# Fitting an antibody to bacterial thioredoxin

A tryptophan on a loop of bacterial thioredoxin marked the site addressed by this antibody Fv. Every structure and outcome here was predicted computationally, and none was tested by experiment.

Target sequence: MSHAIPKVTDAEFPGMVLGGGRPSVVDFWATWCAPCRQLDGILEEMARSYEGKISFYKVDVNESAGTASRYAVRSIPTLLFFDGGEVVDQAVGAISREDIEEKLRQLAAGG

Starting design: VH: QVQLVQSGAEVRKPGASVKVSCKASGDSFSEHLMSWVRQAPGQGLEWMGSIIAKYSWTAYAQKFQGRVTITADESTSTAYMELSSLRSEDTAIYYCARNDEDDNVLDSWGKGTLVTVSS VL: DIQMTQSPSTLSASIGDRVTITCRASEGIIDWLAWYQQKPGKAPKLLIYKASSLQSGAPSRFSGSGSGTDFTLTISSLQPDDFATYYCQQVFNTFLTFGGGTKLEIK

Computed backbone of the complex, before any changes:
């Protein structure tokens, strides 16, 4: 059964992502973005593999424009990787499953 | 199938601005990403920016950031592209096109609007 | 921005030839790659989507292949109608970058 990645609003973001206590991955997306929808499927599989180790969230750039602006997200899809409340990595263009898995291994190890 | 009808040719002097319109016929204007692409004489295609009208969301190519403004009017199903501080190298054909919602390709194109910048 | 490097910029070929045009992305784009055909005085026309899917109405002599960063457009046997300029475009992210184009000319 697929694990849906929770949406996080501007109001929820500080508590859930910055204050969450685990490393996290934030997927900046929109409903009208076809490549974003493909990435969501991949990330849902990864979220199951890293359950308990890495938290996964998605931010709709239209509903949560404040968060998108704060992190200077100017194109989508964009993945931001958080550890200790700070951005430690990002993925633009290198969105293959293999590339995502490598970044997740690094995040879980360094975290 | 959507048809995209663009405004007519424009002539401008350097330093001026130009605003090109693109009227969509058909359904779902506000829900589709609309893109602007230009082509200078003898040159390749150059993406300038895109808008999705329902959310007033825009993205601009770095080269045009600060000079291009893309807007849309949902009530008339019309997208607009305004380019300011024109230079002679802005002489080009300016196309509007609609992105397909499933594969993001530009599968519907306007016929283009020639903008000539000369002193 | 994801840069798209297209080669060759100009290609001379004869009717009946097999032609190959390449496109390289500076970052991985999976299969989010389109090919367009453009004839003089006309708007570009979609030919291939998702790297390898032929657009409805396009001739079956056109095919696309590749994924990740390296992509190829192939015309199996050139026809007179195929002399045009071809562009690749990444459509992976919202910065929809084009390649520089390949002008296909009659030899």
């Amino acid at each position: 059964m697929s694990h849906a990645i929770p949406k996080v609003t501007d109001a929820e973001f500080p508590g859930m992502v910055l204050g969450g206590g685990r490393p996290s991955v934030v997927d900046f997306w929109a409903t009208w973005c076809a490549p974003c929808r493909q990435l969501d499927g991949i990330l849902e599989e990864m979220a199951r593999s890293y359950e308990g180790k890495i938290s996964f969230y998605k931010v709709d750039v239209n509903e949560s424009a404040g968060t998108a602006s704060r992190y200077a997200v100017r194109s989508i899809p964009t993945l931001l990787f958080f550890d200790g409340g700070e951005v430690v990595d990002q993925a633009v263009g290198a969105i293959s499953r293999e590339d995502i898995e490598e970044k997740l291994r690094q995040l879980a190890a360094g975290g | 199938q959507v048809q995209l009808v663009q405004s007519g040719a424009e002539v401008r002097k350097p330093g001026a601005s130009v605003k090109v319109s693109c009227k969509a016929s058909g359904d779902s204007f506000s829900e589709h990403l609309m893109s602007w692409v230009r082509q200078a004489p003898g040159q390749g295609l150059e993406w300038m920016g895109s808008i999705i009208a329902k959310y007033s969301w825009t993205a601009y190519a770095q080269k045009f950031q600060g000079r291009v403004t893309i807007t849309a009017d949902e009530s008339t199903s019309t997208a607009y592209m305004e380019l300011s501080s024109l230079r002679s190298e802005d002489t080009a054909i300016y196309y509007c096109a609609r992105n397909d919602e499933d594969d993001n390709v530009l599968d519907s194109w306007g016929k283009g609007t020639l903008v000539t910048v000369s002193s | 921005d994801i840069q798209m490097t297209q080669s060759p910029s100009t290609l001379s070929a004869s009717i009946g030839d097999r032609v190959t045009i390449t496109c390289r992305a500076s970052e991985g784009i999976i299969d989010w790659l389109a090919w367009y055909q453009q004839k003089p005085g006309k708007a570009p026309k979609l030919l291939i989507y998702k790297a390898s899917s032929l657009q409805s109405g396009a001739p079956s002599r056109f095919s696309g292949s590749g994924s990740g960063t390296d992509f190829t457009l192939t015309i199996s046997s050139l026809q007179p109608d195929d002399f045009a300029t071809y562009y690749c475009q990444q459509v992976f992210n919202t910065f929809l970058t084009f390649g520089g184009g390949t002008k296909l000319e009659i030899k």

Numbering is sequential along each chain. Binder residues are labelled VH or VL, and all others belong to the target.

At the start, VH Leu33, Ile52, Tyr55 and Trp57 surrounded target Trp32. In CDR-L3, VL Thr94 touched the same ring and paired its backbone with that of Ile76. Each mutant was made from, and compared with, the working design, meaning the best so far.

## The Trp32 pocket and CDR-L3

After VH tryptophan 57 to phenylalanine and VL asparagine 93 to tyrosine, the binder was predicted to hold the target far more loosely. The smaller VH ring still met Trp32, and the tyrosine reached the backbone of Val92 and Gly93, but VL Thr94 lost its side-chain hydrogen bond to Ile76. New contacts may have come at the expense of a better one.

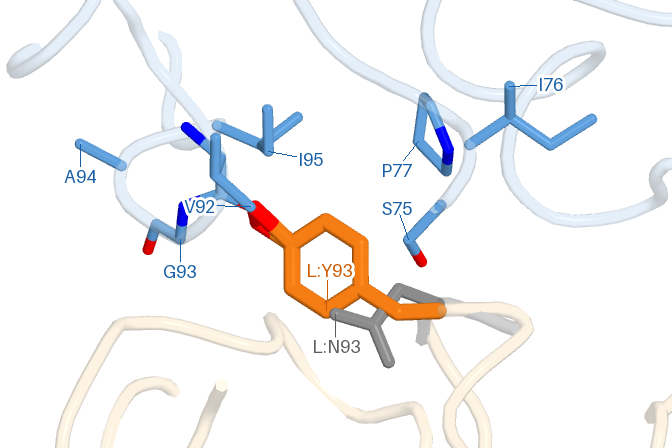
VL asparagine 93 (gray) to tyrosine (orange), with target residues including Ser75, Val92 and Gly93 in blue. Each close-up shows one of several predicted models, with close polar atoms joined by dashes; the text goes by what most predictions agree on, which may be fewer bonds.

Predicted engagement waned sharply with VH isoleucine 52 to tryptophan and VL threonine 94 to tyrosine. Both original residues had touched Trp32, so larger rings may have crowded it, but no reliable bound arrangement emerged.

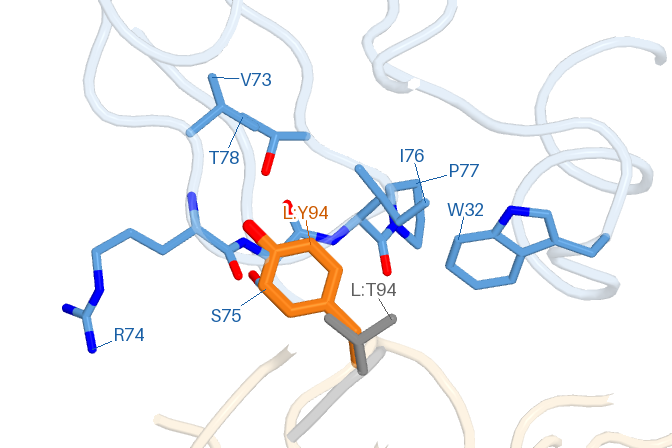
VL threonine 94 to tyrosine, overlaid on the earlier pose beside target Trp32, Ser75 and Ile76.

Modelled binding after VH leucine 33 to methionine and VH aspartate 102 to leucine was reduced. Methionine still lay against Trp32, while the new leucine only grazed Ala34, without the aspartate's faint contact with Arg37. These small shifts did not clearly explain the loss.

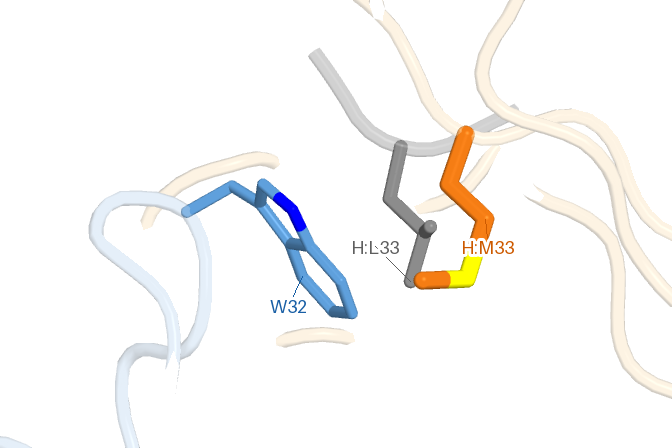
VH leucine 33 to methionine beside target Trp32.

For VL phenylalanine 92 to leucine with VL threonine 94 to leucine, binding was expected to be much weaker. The mutant could not be placed with confidence. It lacked both the ring that had covered Pro77, Gly93 and Ile95 and the hydroxyl that had bonded to Ile76.

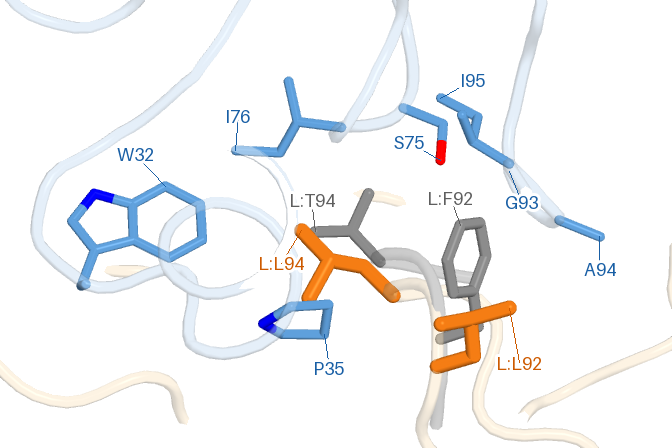
VL phenylalanine 92 and threonine 94, each changed to leucine, near target Trp32, Ile76 and Gly93.

Mutating VL threonine 94 to glutamate and VL phenylalanine 95 to aspartate greatly diminished predicted binding. No dependable complex was found. Although Arg74 lay nearby, stripping water from carboxylates beside Trp32 and Ile76 may have cost too much. The starting sequence remained the working design.

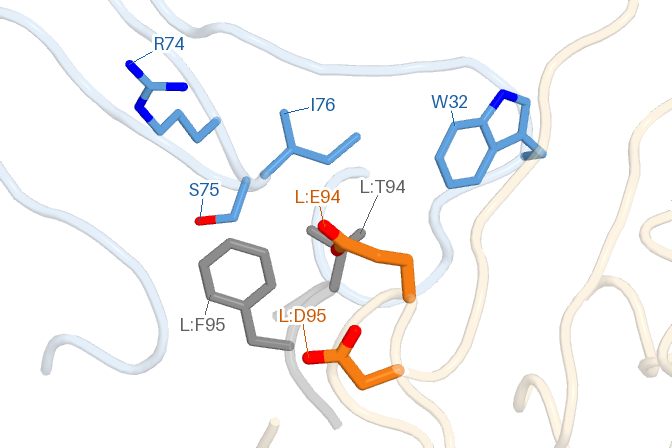
VL threonine 94 to glutamate and phenylalanine 95 to aspartate near target Trp32, Arg74, Ser75 and Ile76.

## The Arg74 and Ala94 loops and the pocket walls

After VL isoleucine 30 to leucine and VL phenylalanine 95 to valine, the binder was predicted to hold on more tightly. The CDR-L1 contact moved from Ile95 to Ser96. Valine kept Ser75 but left Arg74, which formed a salt bridge with VL Asp1, perhaps because the ring no longer stood in the way. Both mutations were carried forward.

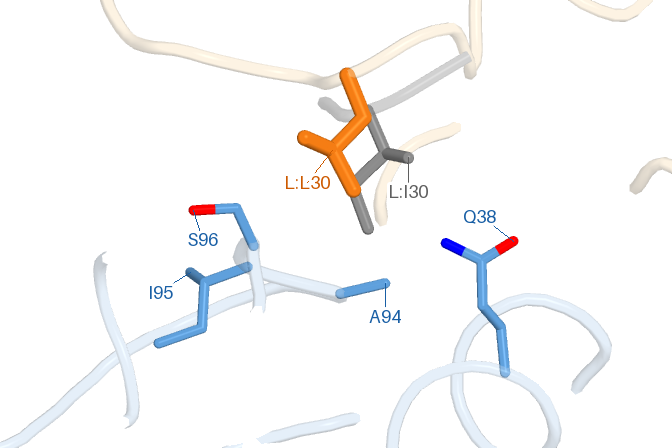
VL isoleucine 30 to leucine near target Ile95 and Ser96.

Computed engagement fell steeply with VH tryptophan 57 to threonine and VH glutamate 101 to tyrosine. Threonine kept Trp32 and bonded to Asn62, and tyrosine bonded to the Thr31 backbone. However, the tryptophan's packing against Val61 and Ile76 vanished, as did the VH Tyr60 bond to Arg74 and VL Val95 packing against Ser75. The added hydrogen bonds apparently could not compensate.

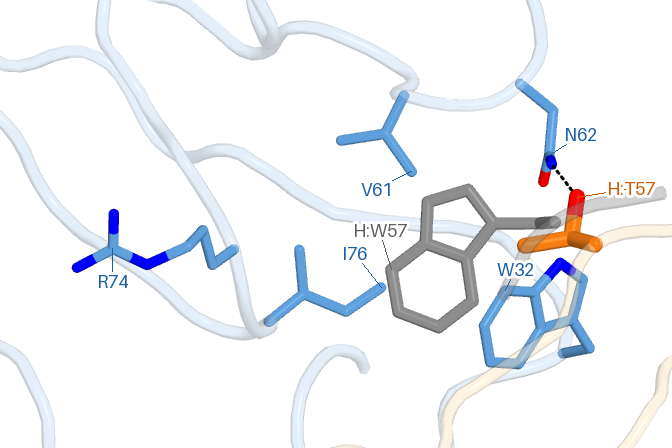
VH tryptophan 57 to threonine near target Trp32, Val61, Asn62 and Ile76.

Predicted binding after VH isoleucine 52 to valine and VL phenylalanine 92 to methionine improved, and both joined the working design. Valine still touched Trp32. Methionine gave up Ile95 but retained Gly93, Ala94 and the backbone bond to Ala94. The contacts offered no clear reason for the gain.

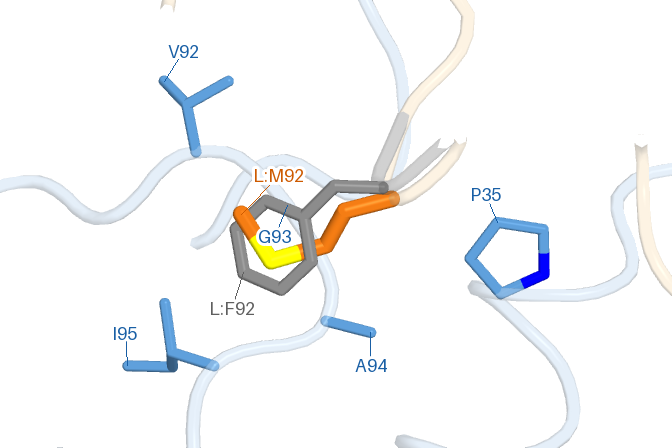
VL phenylalanine 92 to methionine beside target Gly93, Ala94 and Ile95.

For VH tyrosine 55 to phenylalanine with VL threonine 94 to serine, binding was expected to be far weaker. Phenylalanine kept Trp32 and Asn62. Serine preserved the hydrogen bonds to Ile76 but lost the Ser75 bond and the packing against Trp32 and Ile76, while VL Met92 lost its Ala94 bond. Threonine's methyl group may have helped seat the whole loop, although this pair did not isolate it.

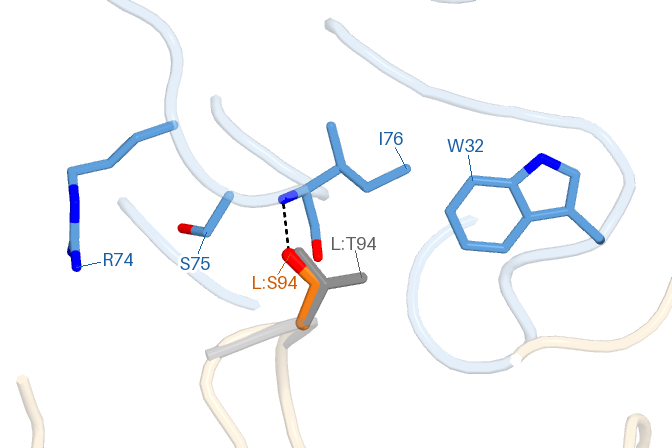
VL threonine 94 to serine near target Trp32, Ser75 and Ile76.

Mutating VH leucine 33 and VH valine 52 to tryptophan severely diminished modelled binding. No trustworthy pose remained. Both aliphatic side chains had lined the Trp32 pocket, and the indoles probably filled space that the target's ring needed.

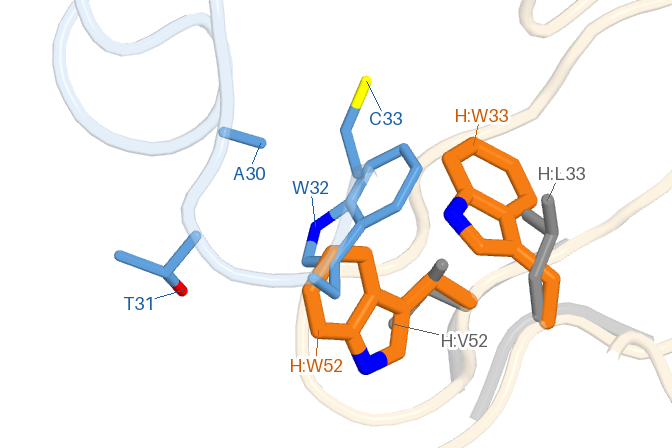
VH leucine 33 and valine 52, each changed to tryptophan, overlaid on the earlier pose near target Thr31, Trp32 and Cys33.

## Around Pro35

After VL methionine 92 to leucine and VL asparagine 93 to serine, the binder was predicted to hold on about as tightly as before. Leucine reproduced the contacts with Gly93 and Ala94, and serine, like asparagine, only brushed Pro35 and the Ser75 loop. Neither was adopted.

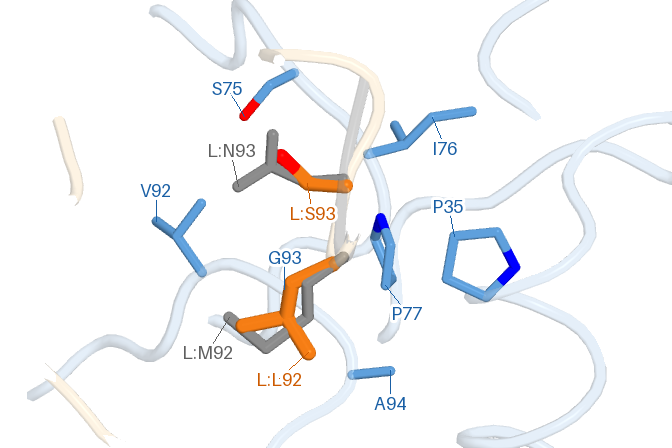
VL methionine 92 to leucine and asparagine 93 to serine near target Pro35, Ser75, Gly93 and Ala94.

Predicted engagement waned greatly with VH valine 52 to leucine and VH asparagine 104 to isoleucine. Leucine reached beyond Trp32 to Val61 and Asn62, and isoleucine beyond Pro35 to Trp32 and Cys33. Yet VH Tyr55 lost Trp32, and the backbone bond to Arg37 shifted from VH Glu101 to VH Asp102, suggesting a distorted pocket.

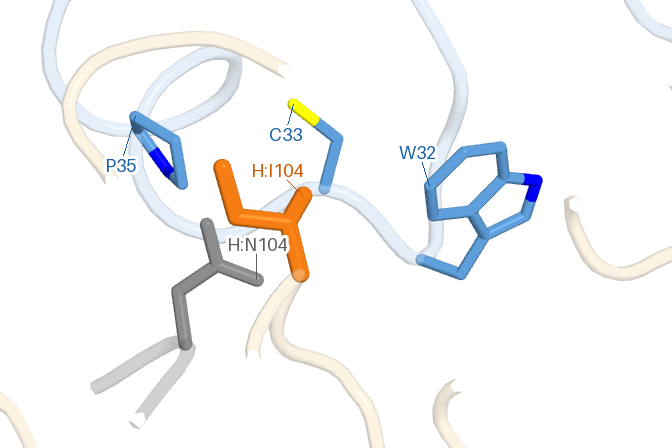
VH asparagine 104 to isoleucine beside target Trp32, Cys33 and Pro35.

Computed binding after VH tyrosine 55 to histidine and VL tryptophan 32 to methionine was reduced. Histidine kept Asn62 but lost target Trp32, methionine lost Ala34, and VL Lys50 no longer bonded to Gln38. The larger aromatics plausibly covered this surface better.

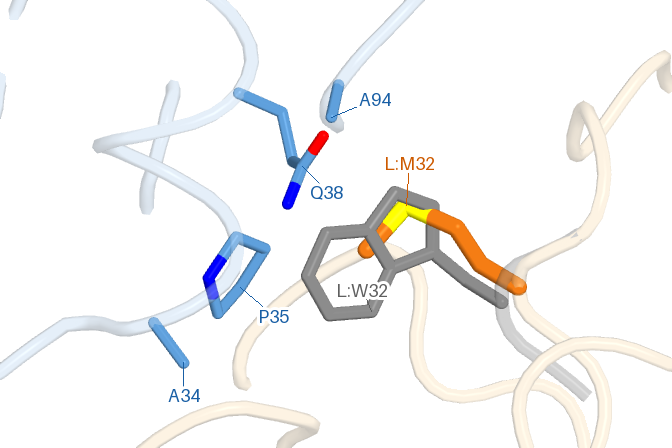
VL tryptophan 32 to methionine near target Ala34, Pro35, Gln38 and Ala94.

## The rim and Ser75

For VL leucine 30 to isoleucine with VL valine 95 to leucine, binding was expected to be on par with the working design, which was retained. Packing against Ser96 and Ser75 persisted, suggesting some freedom among aliphatic side chains here.

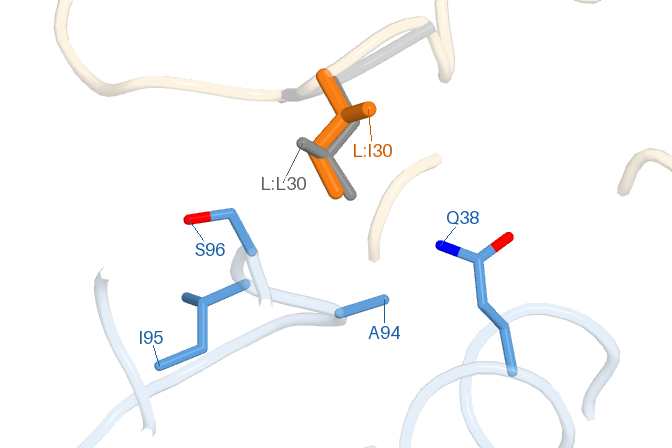
VL leucine 30 to isoleucine near target Ile95 and Ser96.

Mutating VH glutamate 31 to proline and VL methionine 92 to leucine strongly diminished predicted binding. Proline, like glutamate, scarcely reached Trp32, but Ala94 lost its backbone bond to VL residue 92 and its contact with VL Trp32. Because this leucine had been tolerated alongside VL Ser93, suspicion fell on proline constraining CDR-H1, or on the combination.

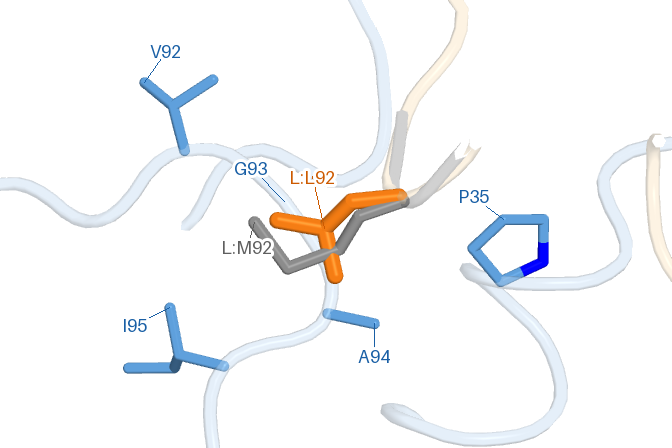
VL methionine 92 to leucine beside target Gly93 and Ala94.

After VH aspartate 102 to glutamine and VL valine 95 to lysine, the binder was predicted to hold on more loosely. Glutamine stayed at the fringe of Ala34 and Arg37, and lysine still met Ser75, but VL Trp32 lost Ala94. A more positive binder may have been poorly suited to Arg37 and Arg74.

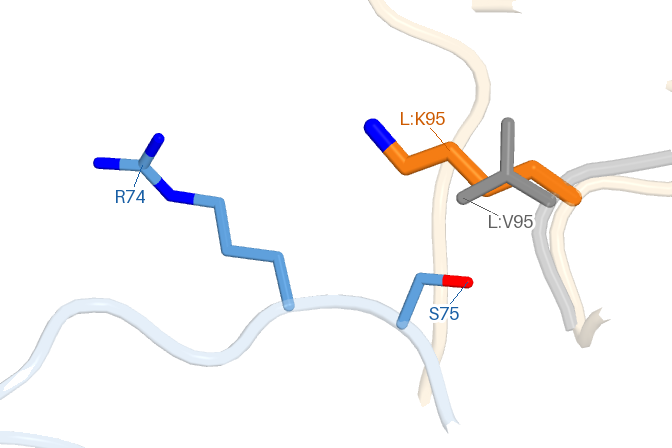
VL valine 95 to lysine beside target Arg74 and Ser75.

Predicted engagement intensified with VH glutamate 101 to alanine and VL asparagine 93 to glutamine, and both were kept. Alanine preserved the Arg37 bond, which used only its backbone. Glutamine, a methylene longer than asparagine, turned a glancing contact into a hydrogen bond with Ser75. The VL Val95 backbone also bonded to Ser75, although VL Met92 stopped packing against Ala94.

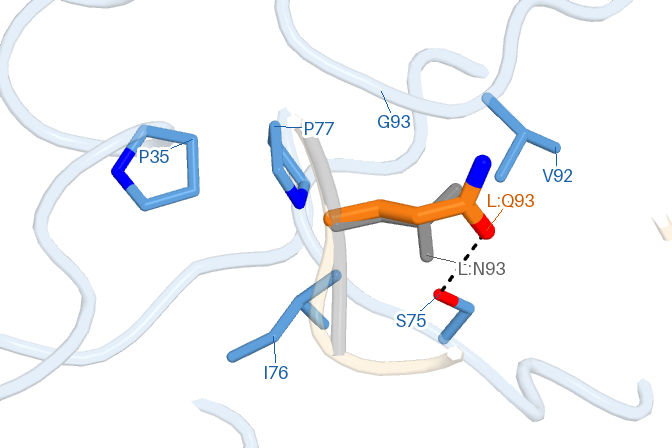
VL asparagine 93 to glutamine near target Ser75, Ile76 and Pro77.

## The whole interface

This last mutant was the best overall and was predicted to bind far better than the start. It carried VH Val52 and Ala101 with VL Leu30, Met92, Gln93 and Val95.

Final design: VH: QVQLVQSGAEVRKPGASVKVSCKASGDSFSEHLMSWVRQAPGQGLEWMGSIVAKYSWTAYAQKFQGRVTITADESTSTAYMELSSLRSEDTAIYYCARNDADDNVLDSWGKGTLVTVSS VL: DIQMTQSPSTLSASIGDRVTITCRASEGILDWLAWYQQKPGKAPKLLIYKASSLQSGAPSRFSGSGSGTDFTLTISSLQPDDFATYYCQQVMQTVLTFGGGTKLEIK

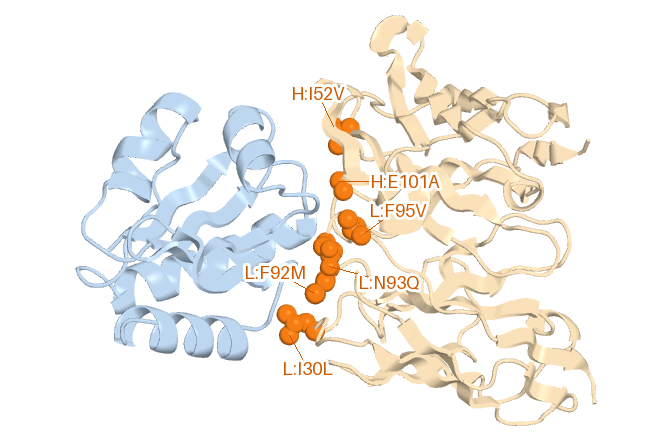
The final complex, with the target pale blue, the binder pale orange and side chains that differ from the start as orange spheres.

The predictions favored enclosing target Trp32 with modest aliphatic side chains at VH 33 and 52 and large aromatics at VH 55 and 57. Along Arg74 to Ile76, they favored VL Thr94, which combined packing with hydrogen bonding, supported by glutamine at VL 93, an aliphatic residue at VL 95 and the acidic VL Asp1. VL Trp32 covered the Pro35 helix, while a hydrophobic residue at VL 92 paired its backbone with Ala94.

Because mutations came in pairs, these individual preferences remained inferences. The predictions argued against crowding the pocket, replacing VL Thr94, putting a charge at VL 95, and gaining new contacts at the cost of established ones with Trp32 and Ile76.